# Redesigning a minibinder for yhfQ

The target was the ABC transporter substrate-binding lipoprotein yhfQ.

Target sequence: MRWLVPLLLCVAGTAGAAAGQTQKFTDDLGRVVNVPLHPQRIVSMHDLDITIPLIELGVPPVASHGRTRPDGSHYLRSSAQLTGIDFDNSDIQFIGTADIDLEAVAAAKPDLIITEPSRHVSVEQLEKIAPTVSIDHLQGSAPRIYAKLAQLTGSEARLAVLERRYREQIAQLKAAVDTQKITVSVIQANGGKVTVHHAYHALGRVLRDAGFRFPPLIERIPDGQRIDVSAEQLPELDADFVFATWRSDTGGKPQDELQAMEAVMPGWCDFMRACRSGRYILLPREDVISNSFAALSLMAAEVQSHIAGRPLPAALK

Starting binder: MLEEMLREAEDRLANRKNLSPSARAEGRRLLRYAREDIEEGDPDSIEEAEEILARFRKFMKRN

Folding the sequences together gives this model.
């Protein structure tokens, strides 16, 4: 018998004992894959929803998909703000944008590739390089993705610590304010209309987990969905506190969101009680759009500070 | 062009008669992400939107 033992054959380096152990993993395409029990060289095909969670779980990838700035430099979306780690201060290699560079993937010498179903590069192509699993970051919820990544990497204990920290932060927020008596709304100006989500990323998740109430218009949006509303419907989005984000991720400033709202409806702030009373709160988009524990932690703290640190709506009477 | 492709995909989903509630919700989710990437407008987001729309077309053939 020739040693057709796969590319997982132990290299006599620093990880020799772990390379012989595998587990069966069922990925989001329904494939059952034999993966290393303790992967040492992970390639990630998604910066925001795979790489950031891997960093938080203590098993950063050796290479990652990322984005390109106008100056040609590469970055992991939100990662510098959320983890302090990016391509420029780590050994994580850039392997491409949506157009993945297979040569760069192979050069990273992975023992596990974590891709997602939308990538043009197929799991069959990637399997020629290393064991490959597909995790659908567009399906279900962040807890599902974290559970799968923790299983893949043997980091379930670390995940439990992150989950405990989040639950403690939500409990603190609920102890500080009577959330069930406070209404909240999250709105974004968008091309002359206002976009609202059932739950806008980490901010929406914190607000719902803490038990805040939403306007009926927002409660009617199906889970995982959004709608665009016209200027005439702005009063239906009013609440005790209204949140929005500015494009911090593209170098924008808070004033840009205010100008975009003015373009939706001149004088819009006069028509929203939250805005007139100083309860329109702008947050940087970079801190909000991730579903990471870092983003959840930031949002829990920001929500608590802005709501608990202000006179409650009844005090305004 | 990409906005036209998104609009055609949205129409196809809306006009599909015998789609289960869960499959319809999944189709809406894919198109939401594609729309968000198109709205970002930078070249990387446009490439990702194209991938999501290709995935949506395959999803519709299977359902």
């Amino acid at each position: 018998m020739r040693w057709l033992v796969p590319l997982l054959l132990c290299v006599a380096g620093t990880a020799g004992a772990a390379a012989g152990q595998t587990q069966k993993f069922t990925d989001d395409l329904g494939r059952v894959v034999n993966v290393p029990l303790h992967p040492q060289r992970i390639v990630s095909m998604h910066d925001l929803d795979i790489t950031i969670p891997l960093i938080e779980l203590g098993v950063p990838p050796v290479a990652s998909h990322g984005r390109t700035r106008p100056d040609g430099s590469h970055y992991l979306r939100s990662s510098a703000q959320l983890t302090g780690i990016d391509f420029d201060n780590s050994d994580i290699q850039f392997i491409g944008t949506a157009d993945i560079d297979l040569e760069a993937v192979a050069a990273a010498k992975p023992d596990l590739i974590i891709t997602e179903p939308s990538r043009h590069v197929s799991v069959e192509q990637l399997e020629k390089i290393a064991p490959t699993v597909s995790i659908d970051h567009l399906q279900g919820s962040a807890p599902r993705i974290y559970a799968k990544l923790a299983q893949l990497t043997g980091s379930e204990a670390r995940l439990a610590v992150l989950e405990r920290r989040y639950r403690e932060q939500i409990a603190q927020l609920k102890a500080a304010v009577d959330t069930q008596k406070i209404t909240v709304s999250v709105i974004q100006a968008n091309g002359g209309k206002v976009t609202v989500h059932h739950a806008y990323h980490a901010l929406g998740r914190v607000l719902r987990d803490a038990g805040f109430r939403f306007p009926p218009l927002i409660e009617r949006i199906p889970d995982g969905q959004r709608i665009d509303v016209s200027a005439e419907q702005l009063p239906e989005l009013d609440a005790d506190f209204v949140f929005a984000t500015w494009r911090s991720d593209t170098g924008g400033k808070p004033q840009d969101e205010l100008q975009a709202m003015e373009a939706v409806m001149p004088g819009w702030c006069d028509f929203m009680r939250a805005c007139r009373s100083g309860r329109y709160i702008l947050l940087p988009r970079e801190d909000v759009i991730s579903n990471s524990f870092a983003a959840l932690s930031l949002m829990a703290a920001e929500v608590q500070s802005h709501i608990a640190g202000r006179p409650l709506p009844a005090a305004l009477k | 062009m990409l906005e036209e492709m998104l609009r055609e995909a949205e129409d196809r989903l809306a006009n599909r008669k015998n789609l289960s509630p869960s499959a319809r919700a999944e189709g809406r989710r894919l198109l939401r992400y594609a729309r968000e990437d198109i709205e970002e407008g930078d070249p990387d987001s446009i490439e990702e939107a194209e991938e999501i729309l290709a995935r949506f077309r395959k999803f519709m053939k299977r359902n």

Every structure and outcome here reflects a computational prediction of the interface, and none was measured in a lab.

## Round 1: Tyrosine at 44, histidine at 55

Tyrosine in place of Asp44 and histidine in place of Arg55, both on the binder's third helix, were predicted to make it far less potent than its parent, the starting design. Asp44 had rested against the target's Arg67 and Thr97 and hydrogen-bonded to the Thr68 backbone, while Arg55 had formed a salt bridge with target Asp136. The variant could not be placed reliably, perhaps because both charges were gone. The parent stayed.

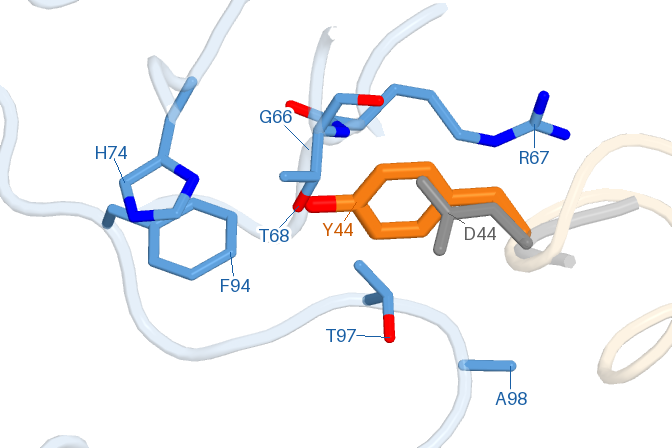
Tyrosine (new, orange) in place of Asp44 (old, gray), laid onto the parent's pose near target Arg67, Thr68 and Thr97 (blue). The close-ups each come from a single predicted structure, whose polar contacts are dashed; a bond that most other predictions lack is treated as absent in the text.

## Round 2: Aspartate at 26, glutamine at 47

For aspartate in place of Glu26 and glutamine in place of Glu47, the predicted effect on binding was neutral. Shortening residue 26, on the second helix, removed a likely repulsion from target Asp136. Gln47 traded a hydrogen bond to target Thr97 for one to Asp99. The binder shifted and lost bonds to target Asn190, His197 and Gly224, possibly offsetting those gains. Neither mutation was kept.

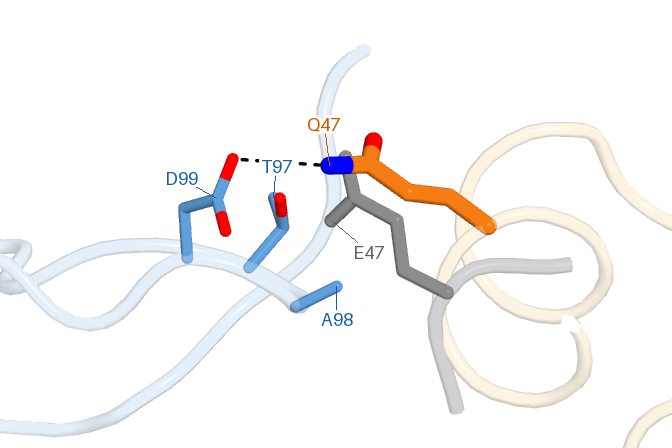
Glutamine in place of Glu47, with target Thr97, Ala98 and Asp99.

## Round 3: Glutamate at 28, methionine at 40

With glutamate in place of Arg28 and methionine in place of Glu40, the variant was modelled as a far weaker binder. Arg28 had only grazed the target, but Glu40, at the end of the second helix, had paired with target Arg247 and Arg285. Methionine cannot form salt bridges, a plausible reason why no convincing pose emerged. The parent stood.

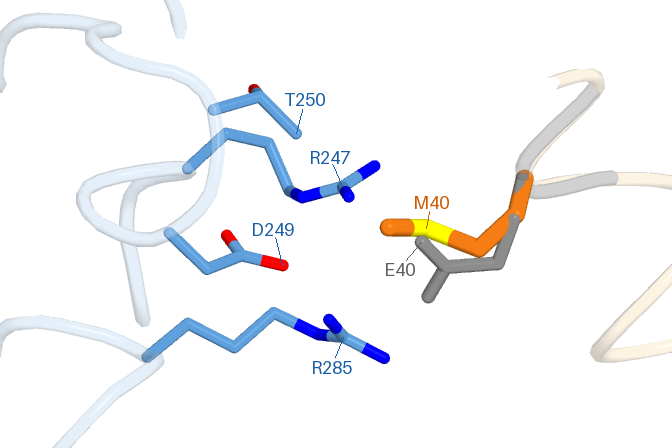
Methionine in place of Glu40, laid onto the parent's pose near target Arg247 and Arg285.

## Round 4: Leucine at 33, histidine at 51

Leucine in place of Tyr33 and histidine in place of Glu51 were expected to cut potency sharply. Tyr33 had leaned on target Leu138, and Glu51 had engaged the target loop from Ser118 to His120, forming a salt bridge with Arg119. The variant had no dependable pose, so the blame could not be divided. Both mutations were dropped.

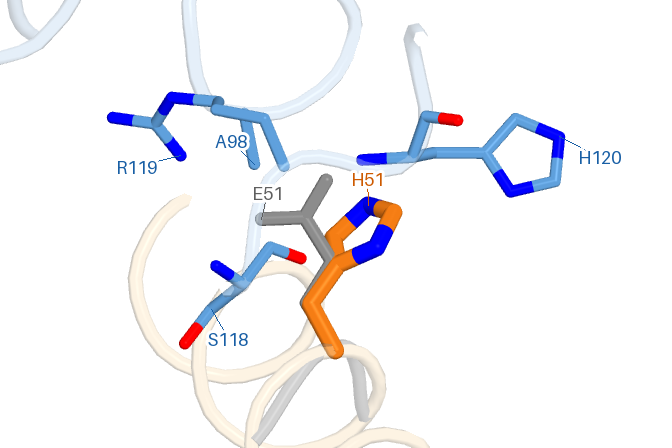
Histidine in place of Glu51, laid onto the parent's pose beside target Ser118, Arg119 and His120.

## Round 5: Phenylalanine at 32, threonine at 44

The computed verdict on phenylalanine in place of Arg32 and threonine in place of Asp44 was strongly unfavorable. The binder docked differently. Residue 32 left the target's Gly224 and Arg226 for Thr68, Arg69 and Pro70, while residue 44 left Arg67 for Ile289. Losing two charged, hydrogen-bonding groups may have unseated it, and the parent remained.

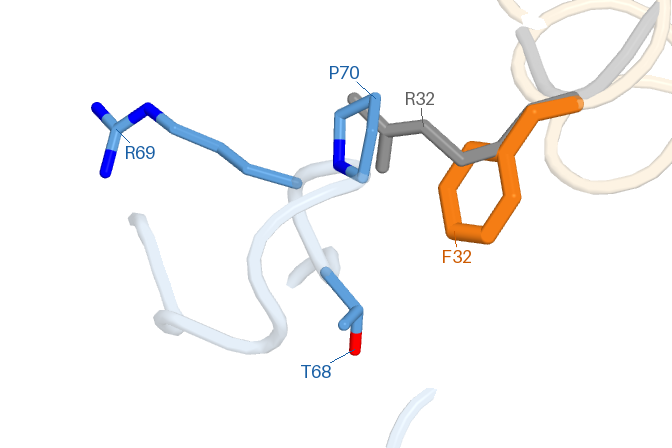
Phenylalanine in place of Arg32 near target Thr68, Arg69 and Pro70, with the parent laid onto the new pose.

## Round 6: Arginine at 26, glutamate at 29, phenylalanine at 33, aspartate at 48

A variant with arginine in place of Glu26, glutamate in place of Arg29, phenylalanine in place of Tyr33 and aspartate in place of Glu48 was predicted to bind far more weakly. It found no trustworthy pose and was discarded. Glu48, on the third helix, had reached target His65, Arg67 and Arg119, and the shorter aspartate may have fallen short. The two charge reversals could also have contributed.

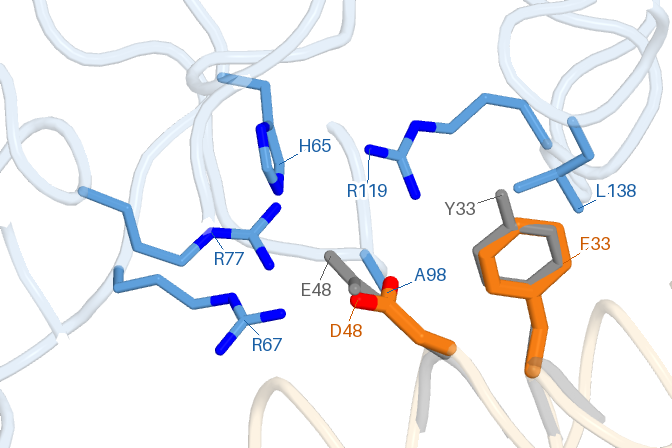
Aspartate in place of Glu48 and phenylalanine in place of Tyr33, laid onto the parent's pose near target His65, Arg67, Arg119 and Leu138.

## Round 7: Histidine at 33, aspartate at 39

Histidine in place of Tyr33 and aspartate in place of Glu39, both on the second helix, raised the predicted potency. His33 still lay against target Leu138, and Asp39 kept the hydrogen bond to target Asn190 and the salt bridge to Arg226. These unchanged contacts did not explain the gain. The variant became the new parent.

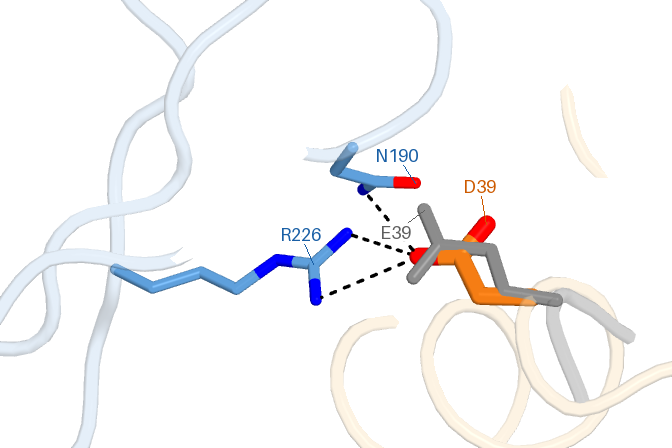
Aspartate in place of Glu39, with target Asn190 and Arg226.

## Round 8: Tyrosine at 33, glutamine at 51, alanine at 52, methionine at 55

Tyrosine in place of His33, glutamine in place of Glu51, alanine in place of Ile52 and methionine in place of Arg55 together had a neutral computed effect. The binder shifted, and Tyr33 nestled among target residues 116–118 and 136–138. Gln51 exchanged a salt bridge with target Arg119 for a hydrogen bond to Asp99, and Ala52 lost touch with target Leu138. Met55 could not pair with target Asp136, but the binder's Arg29 and Arg32 now did, perhaps compensating. The parent was retained.

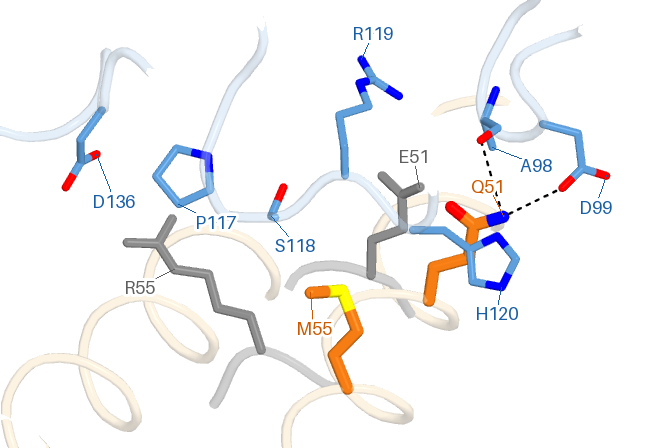
Glutamine in place of Glu51 and methionine in place of Arg55, with target Asp99, Ser118, Arg119 and Asp136.

## Round 9: Threonine at 29, glutamine at 48

With threonine in place of Arg29 and glutamine in place of Glu48, the design was expected to be a weaker binder than its parent. Thr29 lost the hydrogen bond to target Gln139. Glu48 had bonded to target His65 and formed salt bridges with Arg67 and Arg77, whereas Gln48 only hydrogen-bonded to Arg67. This basic patch probably prefers a full negative charge. Neither mutation survived.

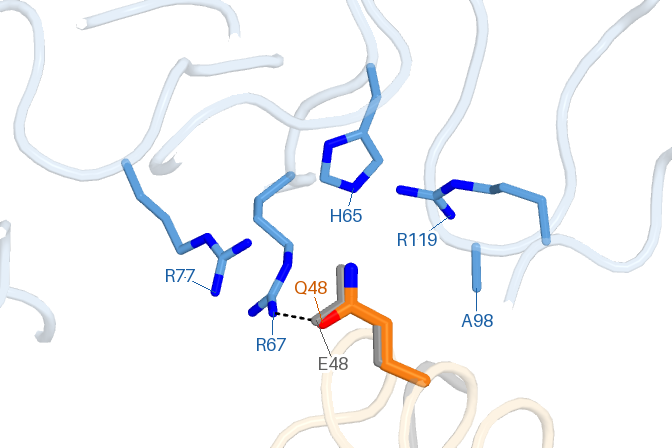
Glutamine in place of Glu48, with target His65, Arg67 and Arg77.

## Round 10: Lysine at 29, methionine at 30, glutamine at 36, serine at 44

Lysine in place of Arg29, methionine in place of Leu30, glutamine in place of Glu36 and serine in place of Asp44 left the binder far less potent in the prediction. Leu30 had been peripheral, but residues 29, 36 and 44 had hydrogen-bonded to target Gln139, His197 and Thr68, respectively. With no credible pose, the cause stayed unclear, though Asp44 had again been replaced. The parent carried on.

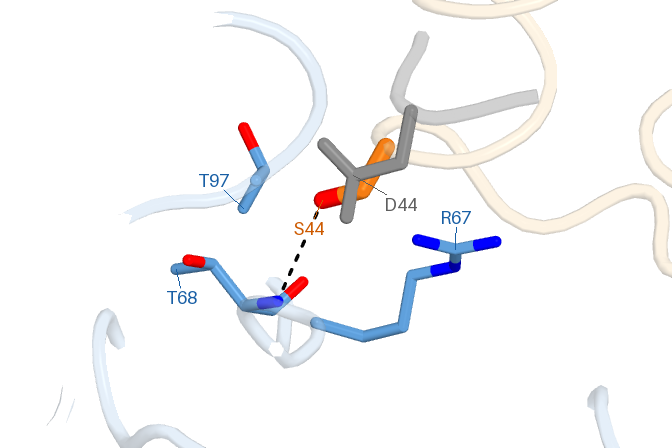
Serine in place of Asp44, with target Arg67, Thr68 and Thr97.

## Round 11: Glutamate at 32, aspartate at 40

Glutamate in place of Arg32 and aspartate in place of Glu40 were predicted to be unfavorable for binding. Glu32 gained a salt bridge with target Arg226. Asp40 kept target Arg285 and picked up Arg67, but held Arg247 only through a backbone hydrogen bond. Meanwhile, binder Asp44 and Glu47 lost their hold on target Thr68 and Thr97, which may have outweighed the new pairings. The variant was set aside.

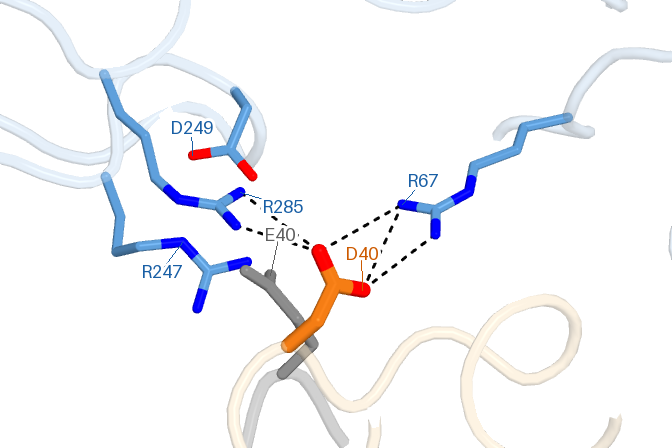
Aspartate in place of Glu40, with target Arg67, Arg247 and Arg285.

## Round 12: Methionine at 39 and 47, glutamine at 44, aspartate at 48

Carrying methionine in place of both Asp39 and Glu47, glutamine in place of Asp44 and aspartate in place of Glu48, this variant was computed to bind far more weakly. Three acids disappeared and a fourth was shortened, probably undermining the contacts with target Arg226, Arg67 and Thr97. No clear pose remained, and the parent stayed.

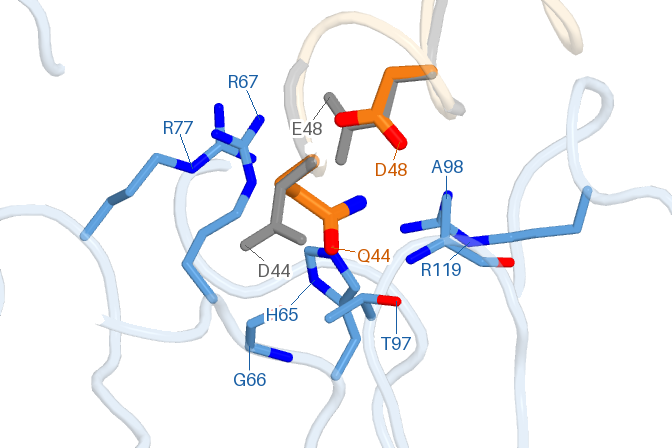
Aspartate in place of Glu48 and glutamine in place of Asp44, laid onto the parent's pose near target His65, Arg67 and Arg77.

## Round 13: Tyrosine at 36, lysine at 47, glutamine at 51, arginine at 61

Tyrosine in place of Glu36, lysine in place of Glu47, glutamine in place of Glu51 and arginine in place of Lys61 were predicted to make the binder more potent. As the pose shifted, residue 36 gave up its hydrogen bond to target His197 and packed against His137 and Leu138. Lys47 formed a salt bridge with target Asp99, and Gln51 hydrogen-bonded to the same acid instead of pairing with Arg119. Binder Arg29 gained target Asp136, while residue 61 still made no lasting contact.

Better charge matching and aromatic packing may both have helped, though no mutation could claim sole credit. All four entered the new parent.

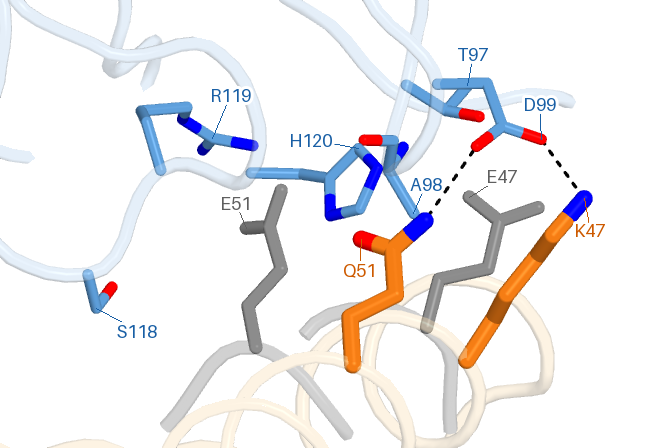
Glutamine in place of Glu51 and lysine in place of Glu47, with target Ala98, Asp99 and His120.

## Round 14: Glutamine at 32, serine at 36, arginine at 40, alanine at 47

The modelled effect of glutamine in place of Arg32, serine in place of Tyr36, arginine in place of Glu40 and alanine in place of Lys47 was unfavorable. Gln32 and Ala47 lost salt bridges to target Asp136 and Asp99, respectively, and little Ser36 no longer reached target His137. Arg40 found target Asp49 but surrendered salt bridges to Arg77 and Arg285, apparently too little in return. The parent was kept.

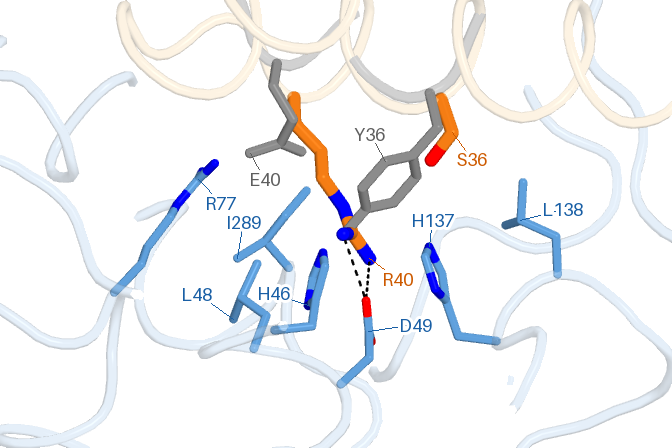
Arginine in place of Glu40 and serine in place of Tyr36, with target Asp49, Arg77, His137 and Leu138.

## Round 15: Isoleucine at 29, glutamine at 32, valine at 35, arginine at 51

With isoleucine in place of Arg29, glutamine in place of Arg32, valine in place of Arg35 and arginine in place of Gln51, the design was predicted to be a weaker binder. Val35 removed a like-charge encounter with target Arg226, and Arg51 paired with target Asp99. However, residues 29 and 32 both lost their salt bridges to target Asp136, which likely cost more. None was carried forward.

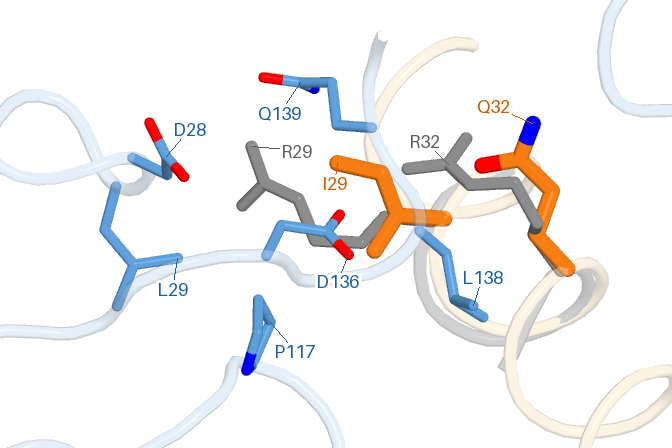
Isoleucine in place of Arg29 and glutamine in place of Arg32, with target Pro117, Asp136 and Leu138.

## Round 16: Aspartate at 40, arginine at 45

Aspartate in place of Glu40 and arginine in place of Ser45 were expected to leave the binder far less potent. Asp40 swapped target Arg285 for Arg67. Ser45, early in the third helix, had hydrogen-bonded to that same Arg67. Its replacement bonded to target His46 but brought positive charge close to Arg67 and Arg119. Repulsion may explain why binder Asp44 and Glu48 also lost contacts. The parent stood.

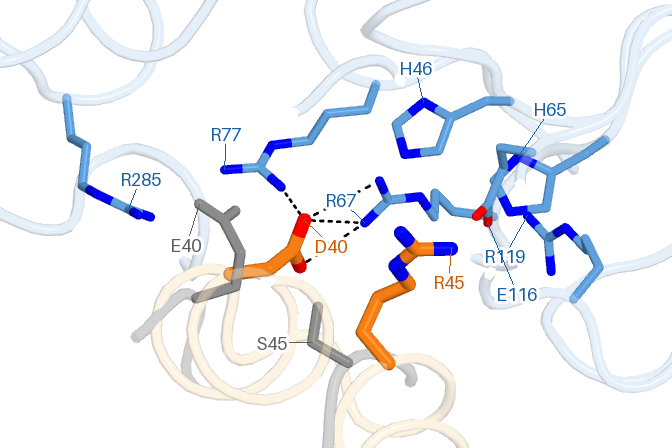
Aspartate in place of Glu40 and arginine in place of Ser45, with target His46, Arg67, Arg119 and Arg285.

## The best design and what yhfQ wants

The best design came from round 13, with a confidently modelled interface and far better predicted binding than the start. It carried His33 and Asp39 from round 7, plus Tyr36, Lys47, Gln51 and Arg61.

Final binder: MLEEMLREAEDRLANRKNLSPSARAEGRRLLRHARYDIDEGDPDSIKEAEQILARFRKFMRRN

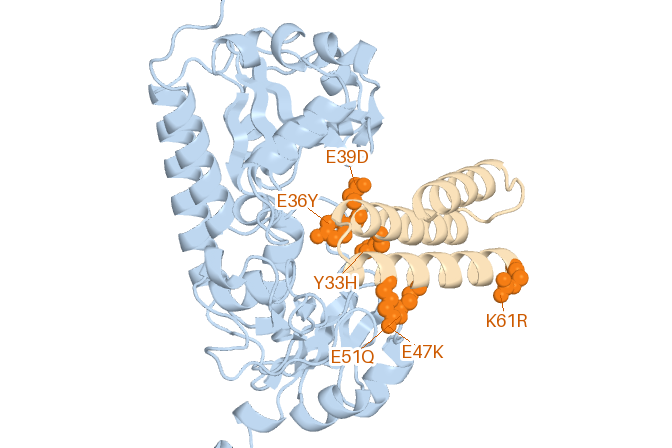
The final complex, with the target pale blue, the binder pale orange and side chains that differ from the start as orange spheres.

Because mutations always came in groups, the lessons for individual positions are inferences. The predictions favor an acidic core on the binder: Glu40 facing target Arg77 and Arg285, Asp44 against Arg67 and Thr68, and Glu48 reaching His65, Arg67 and Arg119. Every variant that altered one of these three fared worse, even when the charge was preserved. Small, polar Ser45 and acidic Asp39 complement target Arg67 and Arg226, respectively.

The target's acids call for the opposite chemistry: binder Arg29 and Arg32 at Asp136, and Lys47 with polar Gln51 at Asp99. Rings at binder positions 33 and 36 suit the surface around target His137 and Leu138. The predictions argue against shortening or neutralizing the core acids, removing the arginines at 29 and 32, or putting a positive charge beside target Arg67.